Engineer: The target is the enamine deaminase RidA from Alphaproteobacteria: MKRTEETILKIHNPHTIAPPVAFYSQGIEVPAGARTLHIAGVLGVMPEGTMPIGFEAQHLQIWLNVIEILKSADMDVSDLVRLNVFSLDPSDVFMVSEGRQRFLNGHKPVSTYLAIKGLARPEFLVEMDAVAVKVD

The starting binder is a nanobody: DVQLVESGGGVVQPGGSLRLSCVASGYTSSIAFAGWYRQAPGKEREKVAHIMYGGDTGYADSAKGRFTISRDESKNTVYLQMNSLRPEDTAAYYCRAFLADTERLYWGQGTLVTVSS

Predicted starting complex, target first:
């Protein structure tokens, strides 16, 4: 029997601390027995092995790659519980936020976003890792 | 519904100044971060300036030294002060802001700036 359409992970956004300043949940509680998928740092590499030019194209491909990893585990974006996003410029937050709006369909994982000094190669402009959880 | 409302556009002579304002209609929510963009006829929309949650600002090369983005947190308003305006600054100017209470990024409707002699 499918566990439920009504099984919803418990979200914790306490009113005793400042509210979120971006699109994320502050805490997500995972129940016992849930299966966990850890998603490694994903770059915007296309299936044929090439890196597209520019932040927007790399960021789009990252989402497509994450979605394929989720599909391989019989999951989708609603199963994401954590995102970590790394980029080179804090003003990339506009495009990062736009991607979350486009791909998450209102789902709000916990999140860390950092603008860092560099990624493994100079042509890499953005990288994302994630955790997904599903109660089957 | 939430709208970002720009004001302060208009017609000005070269060398003049304008101050654009952006405020969220129907909400008192904080603007967490924001930017000003512009689109001239036949051109792509470009970012002119941004202001981050902590107050850090950044500018396009075309705006540096002439434009200043600022925020009045008590009024939940973002401003773009435009000085030393040139004909090439003629464009529709759009506010883009992330609103804390809806947790979404929005575009404003735009305000026209025309710099002509």
């Amino acid at each position: 029997m499918k566990r439920t359409e009504e099984t919803i992970l418990k979200i914790h956004n306490p009113h005793t601390i400042a509210p979120p300043v971006a699109f994320y949940s502050q805490g997500i509680e995972v129940p016992a027995g849930a299966r966990t998928l850890h998603i490694a740092g994903v770059l915007g590499v296309m299936p044929e092995g090439t890196m597209p030019i520019g932040f927007e194209a790399q960021h789009l491909q990252i989402w497509l790659n994450v979605i394929e990893i989720l599909k391989s585990a019989d999951m989708d974006v609603s199963d994401l519980v954590r995102l970590n996003v790394f980029s080179l410029d804090p003003s990339d937050v506009f495009m990062v936020s736009e991607g979350r709006q486009r791909f998450l369909n209102g789902h709000k994982p916990v999140s860390t976003y950092l603008a860092i000094k560099g990624l493994a190669r100079p042509e890499f402009l953005v990288e994302m890792d994630a955790v997904a959880v599903k109660v089957d | 519904d939430v709208q970002l409302v720009e004001s302060g556009g208009g017609v000005v002579q070269p060398g003049g100044s304008l101050r654009l304002s952006c405020v969220a209609s129907g909400y008192t929510s904080s603007i967490a971060f924001a930017g000003w963009y512009r689109q001239a006829p036949g051109k792509e929309r470009e970012k002119v300036a941004h202001i981050m949650y902590g107050g850090d600002t950044g500018y396009a090369d075309s705006a540096k030294g002439r434009f200043t983005i600022s925020r009045d947190e008590s009024k939940n308003t973002v401003y773009l002060q435009m000085n030393s305006l040139r004909p090439e600054d003629t464009a529709a100017y759009y506010c883009r802001a992330f609103l804390a209470d809806t947790e979404r990024l929005y575009w404003g409707q735009g305000t026209l700036v025309t710099v002509s002699s």

How does it sit?

Analyst: Structures and binding outcomes here are computer predictions, not measurements. Numbering runs sequentially along each chain, without an antibody scheme.

The binder's Phe33, His50, Arg96 and Leu105 surround Phe94 on a target helix, with binder Met52 alongside. Its Ala32, Tyr53 and Phe98 meet the target loop around Val21. Salt bridges join binder Arg96 to target Glu98, and binder Glu103 to target Lys108.

Engineer: Does mutating the binder's Phe33 to Val, Ala34 to Leu and His50 to Tyr gain or lose predicted affinity?

Analyst: It loses heavily, and no reliable pose emerges. Binder Phe33 and His50 both lay against target Phe94, so that fit may be disrupted, but no single mutation can be blamed.

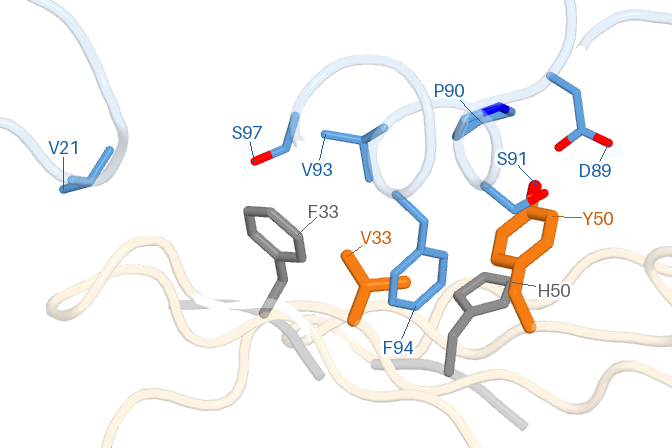
Phe33 to Val and His50 to Tyr, with old side chains gray, new ones orange, and target residues including Ser91, Val93 and Phe94 blue. These views use one predicted model apiece and draw its polar contacts as dashes; the text goes by what most predictions agree on, which may be fewer bonds.

Engineer: What does Leu105 to Trp do to affinity?

Analyst: It sharply reduces predicted affinity. Leucine fitted against target Phe94 and Glu98. The indole may be too bulky, though there is no dependable pose to check.

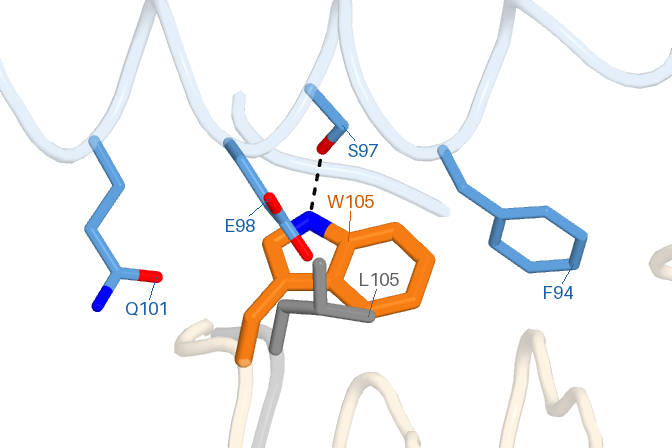
Leu105 to Trp beside target Phe94, Glu98 and Gln101.

Engineer: After Phe33 to Glu, His50 to Tyr and Tyr53 to Glu, does binding go down?

Analyst: Yes, predicted binding falls steeply, leaving the placement uncertain. Carboxylates replace rings that covered target Val21, Val93 and Phe94, and burying charge there is probably costly.

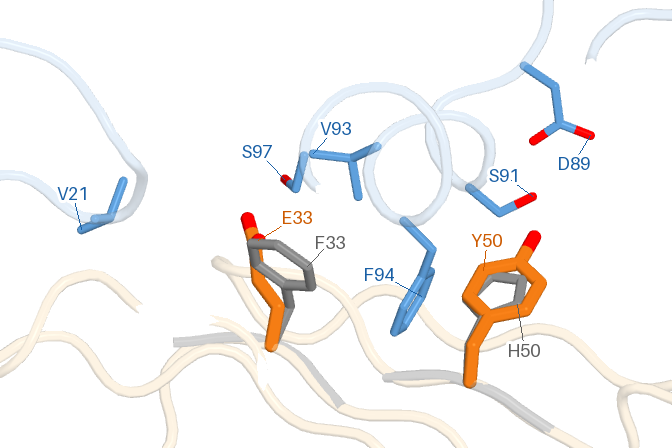
Phe33 to Glu and His50 to Tyr, overlaid on the earlier pose near target Ser91, Val93 and Phe94.

Engineer: Do Phe33 to Tyr, Gly35 to Ala and Phe98 to Asp make a better or worse binder?

Analyst: A far worse one in the prediction, with no trustworthy pose. Binder Phe98 covered target Val21, Ala22 and Phe23, which plausibly suit aspartate poorly, though the other mutations may contribute.

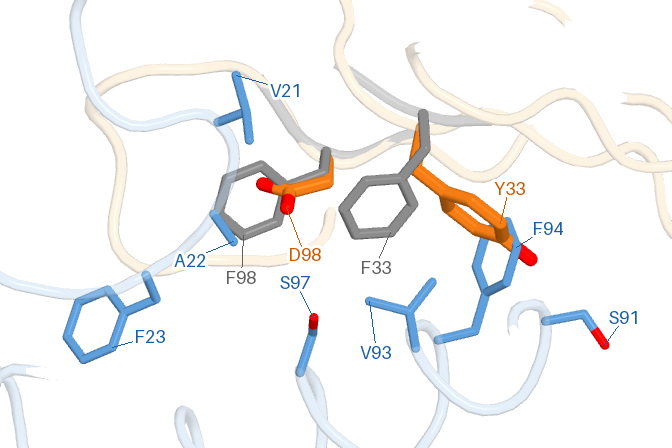
Phe33 to Tyr and Phe98 to Asp, overlaid on the earlier pose near target Phe23 and Phe94.

Engineer: Is Ala34 to Met likely to harm binding?

Analyst: Yes, it is predicted to. Alanine grazed target Phe94, while methionine finds no steady contact and the binder shifts. Despite new contacts elsewhere, binder Phe33 and Met52 leave target Val93, and binder His50 leaves target Phe94.

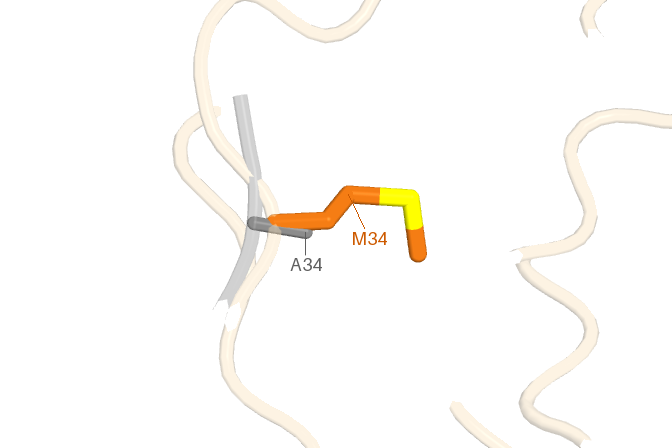
Ala34 to Met, with the old binder overlaid on the new pose and no target residue near enough to draw.

Engineer: Does Glu103 to Tyr gain or lose affinity?

Analyst: It loses predicted affinity. Tyrosine rests against target Pro20, Phe23 and Lys108, but apparently that cannot repay the lost salt bridge to Lys108.

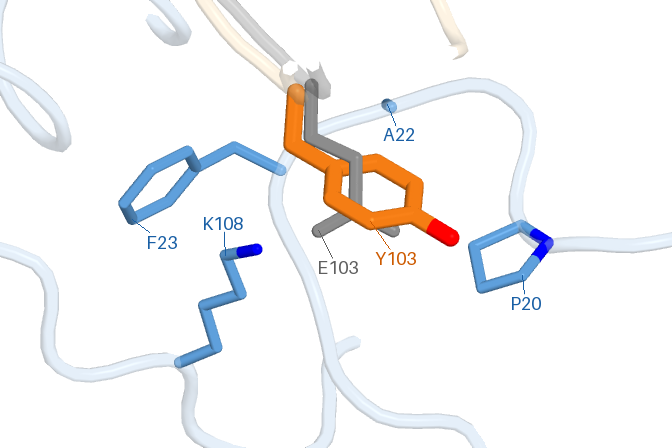
Glu103 to Tyr beside target Pro20, Phe23 and Lys108.

Engineer: What do Ala32 to Gln, Gly58 to Val and Arg96 to Val do?

Analyst: They raise predicted affinity, making this mutant the incumbent, the design that further mutations build on. Binder Val58 adds contact with target Ser91, while Gln32 only brushes the target loop. Binder Val96 keeps target Phe94 but gives up the Glu98 bridge.

In the binder's framework, Tyr37 and Arg45 now reach target Met95, and Arg45 pairs with target Glu56. The broader footprint may explain the gain, which belongs to the mutations jointly.

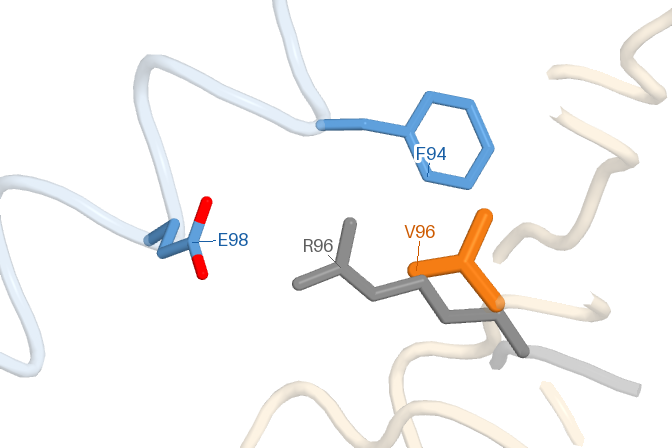
Arg96 to Val beside target Phe94 and Glu98.

Engineer: Does binding drop with Phe33 to Tyr, Arg104 to Ser and Leu105 to Phe?

Analyst: Yes, a large drop is predicted. Binder Tyr33 trades target Val93 for Val21, and binder Ser104 scarcely reaches target Gln101. Binder Phe105 still meets the helix, but Arg45 loses target Met95 and Glu98 and approaches target Arg102, where like charges may repel.

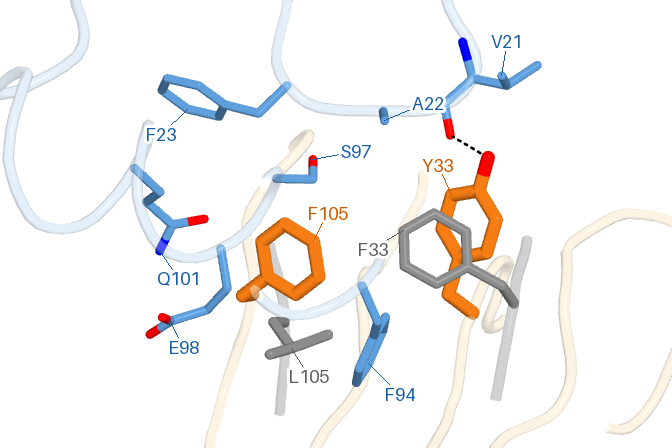
Leu105 to Phe and Phe33 to Tyr beside target Val21, Phe94 and Glu98.

Engineer: Is the binder better or worse with Phe33 to Met?

Analyst: Neither; predicted binding is comparable, and the incumbent keeps Phe33. Methionine also covers target Val93 and Phe94, suggesting that hydrophobic bulk matters more than aromaticity here.

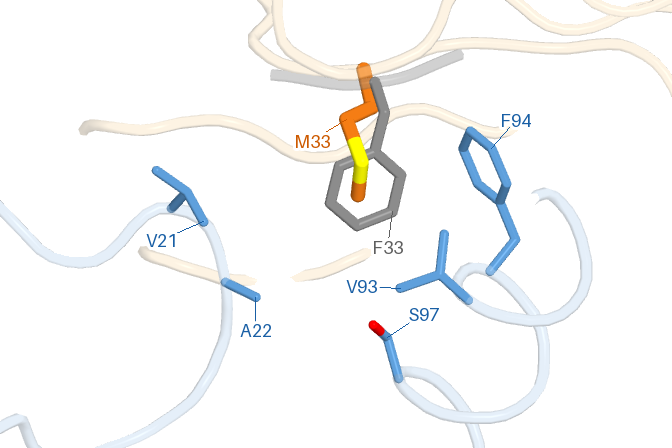
Phe33 to Met beside target Val93 and Phe94.

Engineer: Are Ala34 to Tyr, Ile51 to Phe and Tyr53 to Ser likely to be harmful?

Analyst: Yes, severe harm is predicted, with no credible placement. Binder Ala34 and Ile51 only skimmed target Phe94, and rings there may crowd the nanobody itself. Serine also removes the ring that met target Val21.

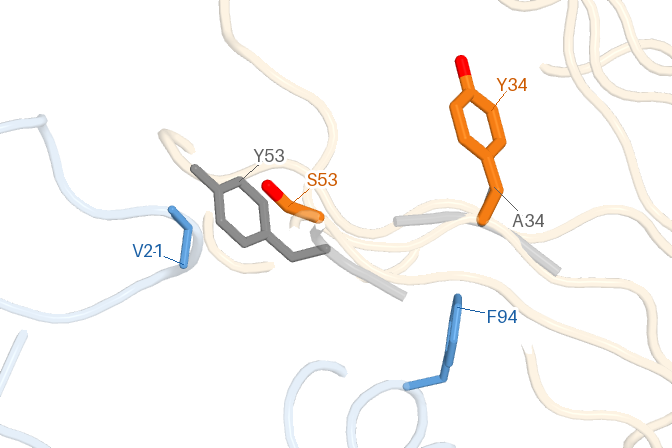
Tyr53 to Ser and Ala34 to Tyr, overlaid on the earlier pose near target Val21 and Phe94.

Engineer: Is affinity gained or lost with Gly35 to Asp, Glu103 to Thr and Leu105 to Ile?

Analyst: Much predicted affinity is lost, and the pose is unresolved. Possible causes are a new charge near target Phe94, removal of target Lys108's partner, and altered branching against the helix.

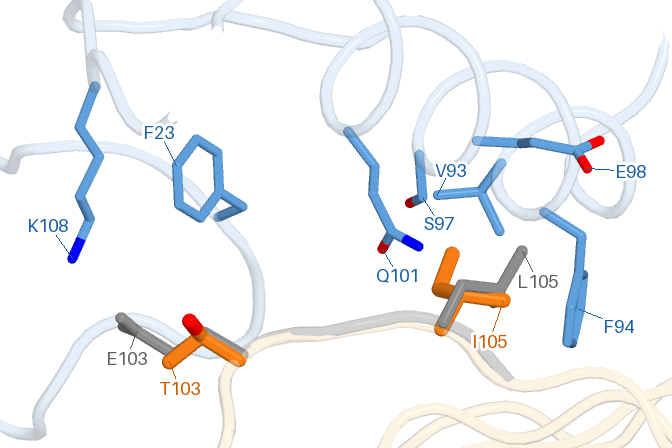
Leu105 to Ile and Glu103 to Thr, overlaid on the earlier pose near target Phe94 and Lys108.

Engineer: What does Tyr53 to Trp do?

Analyst: It leaves computed affinity about level and is not kept. Tyrosine touched target Val21, whereas tryptophan has no lasting contact, so that interaction seems dispensable.

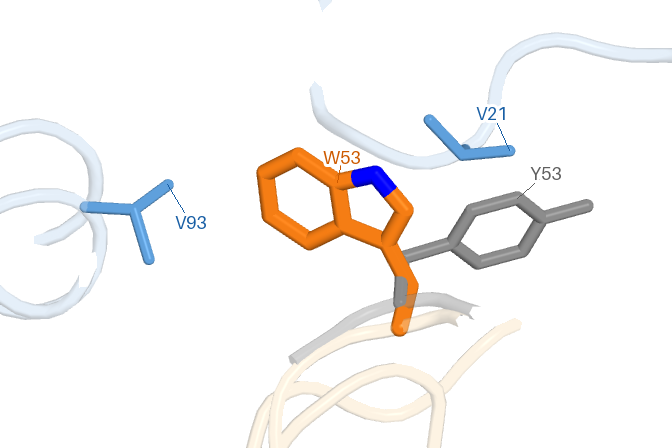
Tyr53 to Trp with target Val21 and Val93.

Engineer: Does binding go down after Phe98 to Leu?

Analyst: No, modelled binding stays roughly level, and the incumbent stands. Leucine retains target Ala22 but not Phe23, suggesting that a smaller hydrophobe suffices.

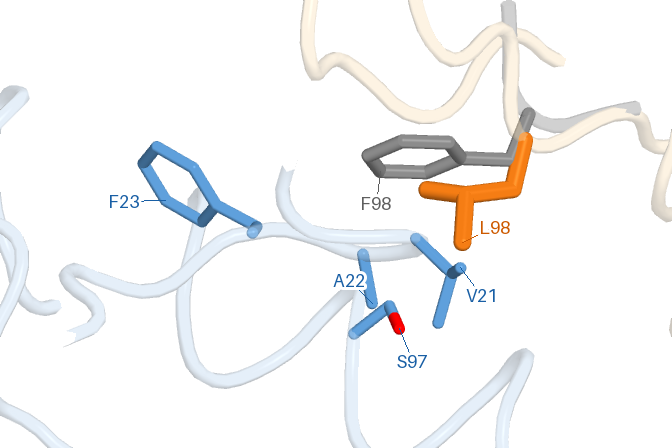
Phe98 to Leu beside target Ala22 and Phe23.

Engineer: Does Phe98 to Pro make a better or worse binder?

Analyst: A far worse one, by prediction, lacking a reliable pose. Since leucine manages without target Phe23, proline's rigid backbone and missing amide hydrogen may be distorting the binder's CDR3 loop.

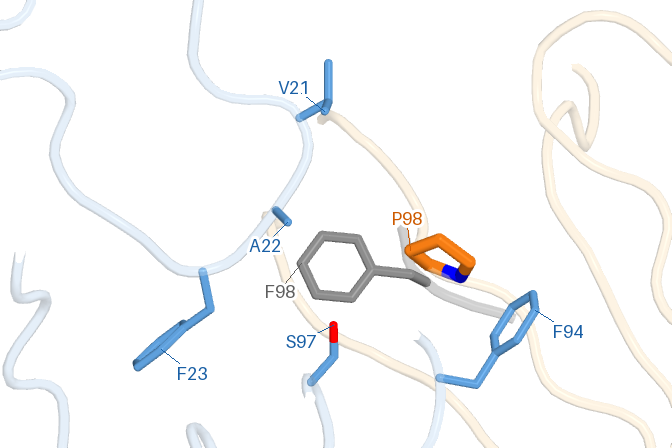
Phe98 to Pro with target Val21, Ala22 and Phe23.

Engineer: Are Ala34 to Glu, Phe98 to Tyr and Arg104 to Thr likely to hurt?

Analyst: Yes, weaker binding is expected. Binder Tyr98 adds a hydrogen bond to target Phe23's backbone, but binder Thr104 hardly meets target Gln101, and the glutamate puts charge near target Phe94. Either might outweigh the new bond.

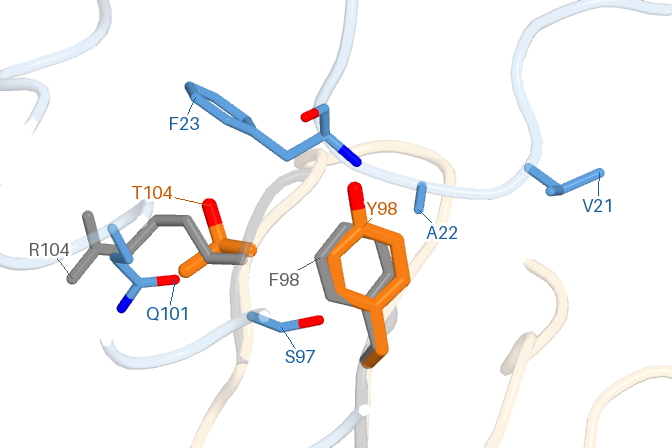
Phe98 to Tyr and Arg104 to Thr beside target Phe23 and Gln101.

Engineer: Does Ala34 to Leu alone gain or lose affinity?

Analyst: It loses a great deal of predicted affinity and has no convincing pose. Alanine's slight touch on target Phe94 does not explain this; there may be little room within the binder.

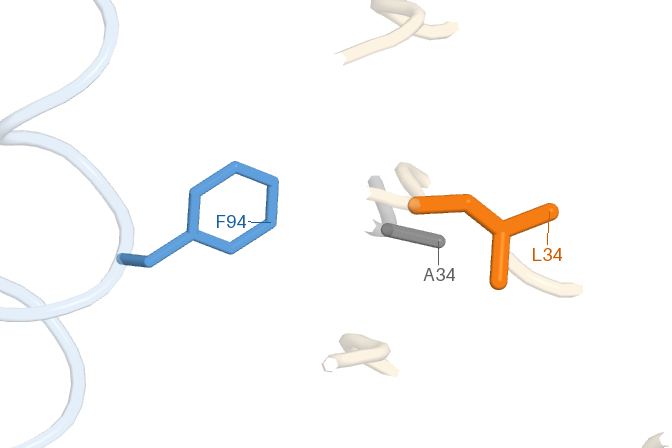
Ala34 to Leu with target Phe94.

Engineer: What does Met52 to Leu do?

Analyst: It raises predicted affinity and joins the incumbent. Leucine keeps target Pro90 and Ser91 while releasing Val93, and binder Arg45 settles against target Glu56. A less flexible side chain may fit more readily, though the contacts offer no clear explanation.

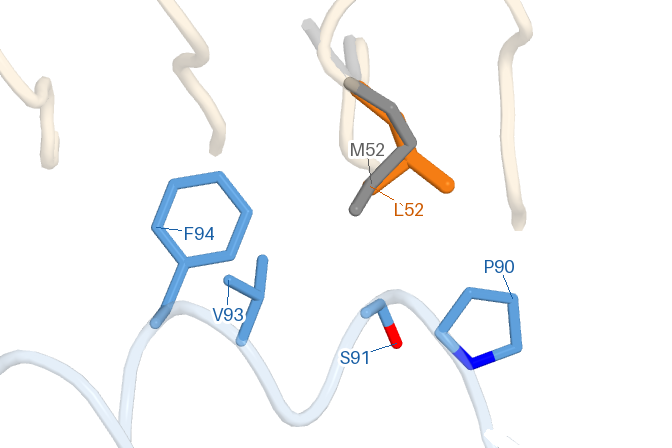
Met52 to Leu beside target Pro90, Ser91 and Val93.

Engineer: Does binding fall after Leu52 to Gly?

Analyst: Yes, predicted binding falls. Glycine gives up the contacts with target Pro90 and Ser91, and binder Lys47 loses its hydrogen bond to that serine. Binder His50 gains one, apparently without compensating.

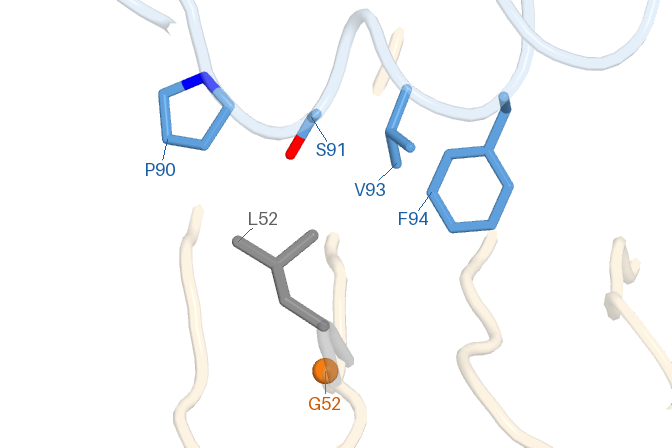
Leu52 to Gly with target Pro90 and Ser91.

Engineer: Which design comes out best overall?

Analyst: The one carrying Ala32 to Gln, Met52 to Leu, Gly58 to Val and Arg96 to Val. It has a confidently modelled interface and is predicted to bind far better than the start: DVQLVESGGGVVQPGGSLRLSCVASGYTSSIQFAGWYRQAPGKEREKVAHILYGGDTVYADSAKGRFTISRDESKNTVYLQMNSLRPEDTAAYYCVAFLADTERLYWGQGTLVTVSS

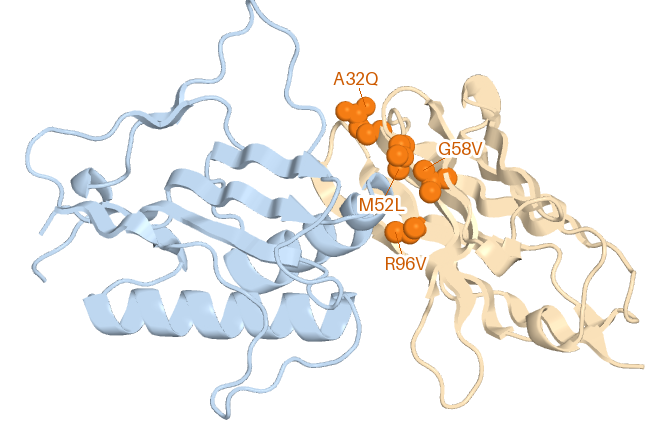
The final complex, with the target pale blue, the binder pale orange and side chains that differ from the start as orange spheres.

Engineer: What does this target want from a binder?

Analyst: The predictions favor a largely hydrophobic surround for target Phe94, formed by binder Phe33, Tyr37, His50, Val96 and Leu105, with methionine acceptable at 33. They favor aliphatic Leu52 and Val58 by target Ser91, and phenylalanine or leucine at binder position 98 against target Ala22.

Around that center, they favor complementary charges: binder Arg45 with target Glu56 and Glu98, binder Lys47 with target Asp89 and Asp92, and binder Glu103 with target Lys108.

On the binder, they argue against enlarging Ala34, and against glycine at 52, proline at 98, tyrosine at 103 or tryptophan at 105. Acidic side chains facing the hydrophobic patches also look unfavorable, though that evidence comes only from combined mutations.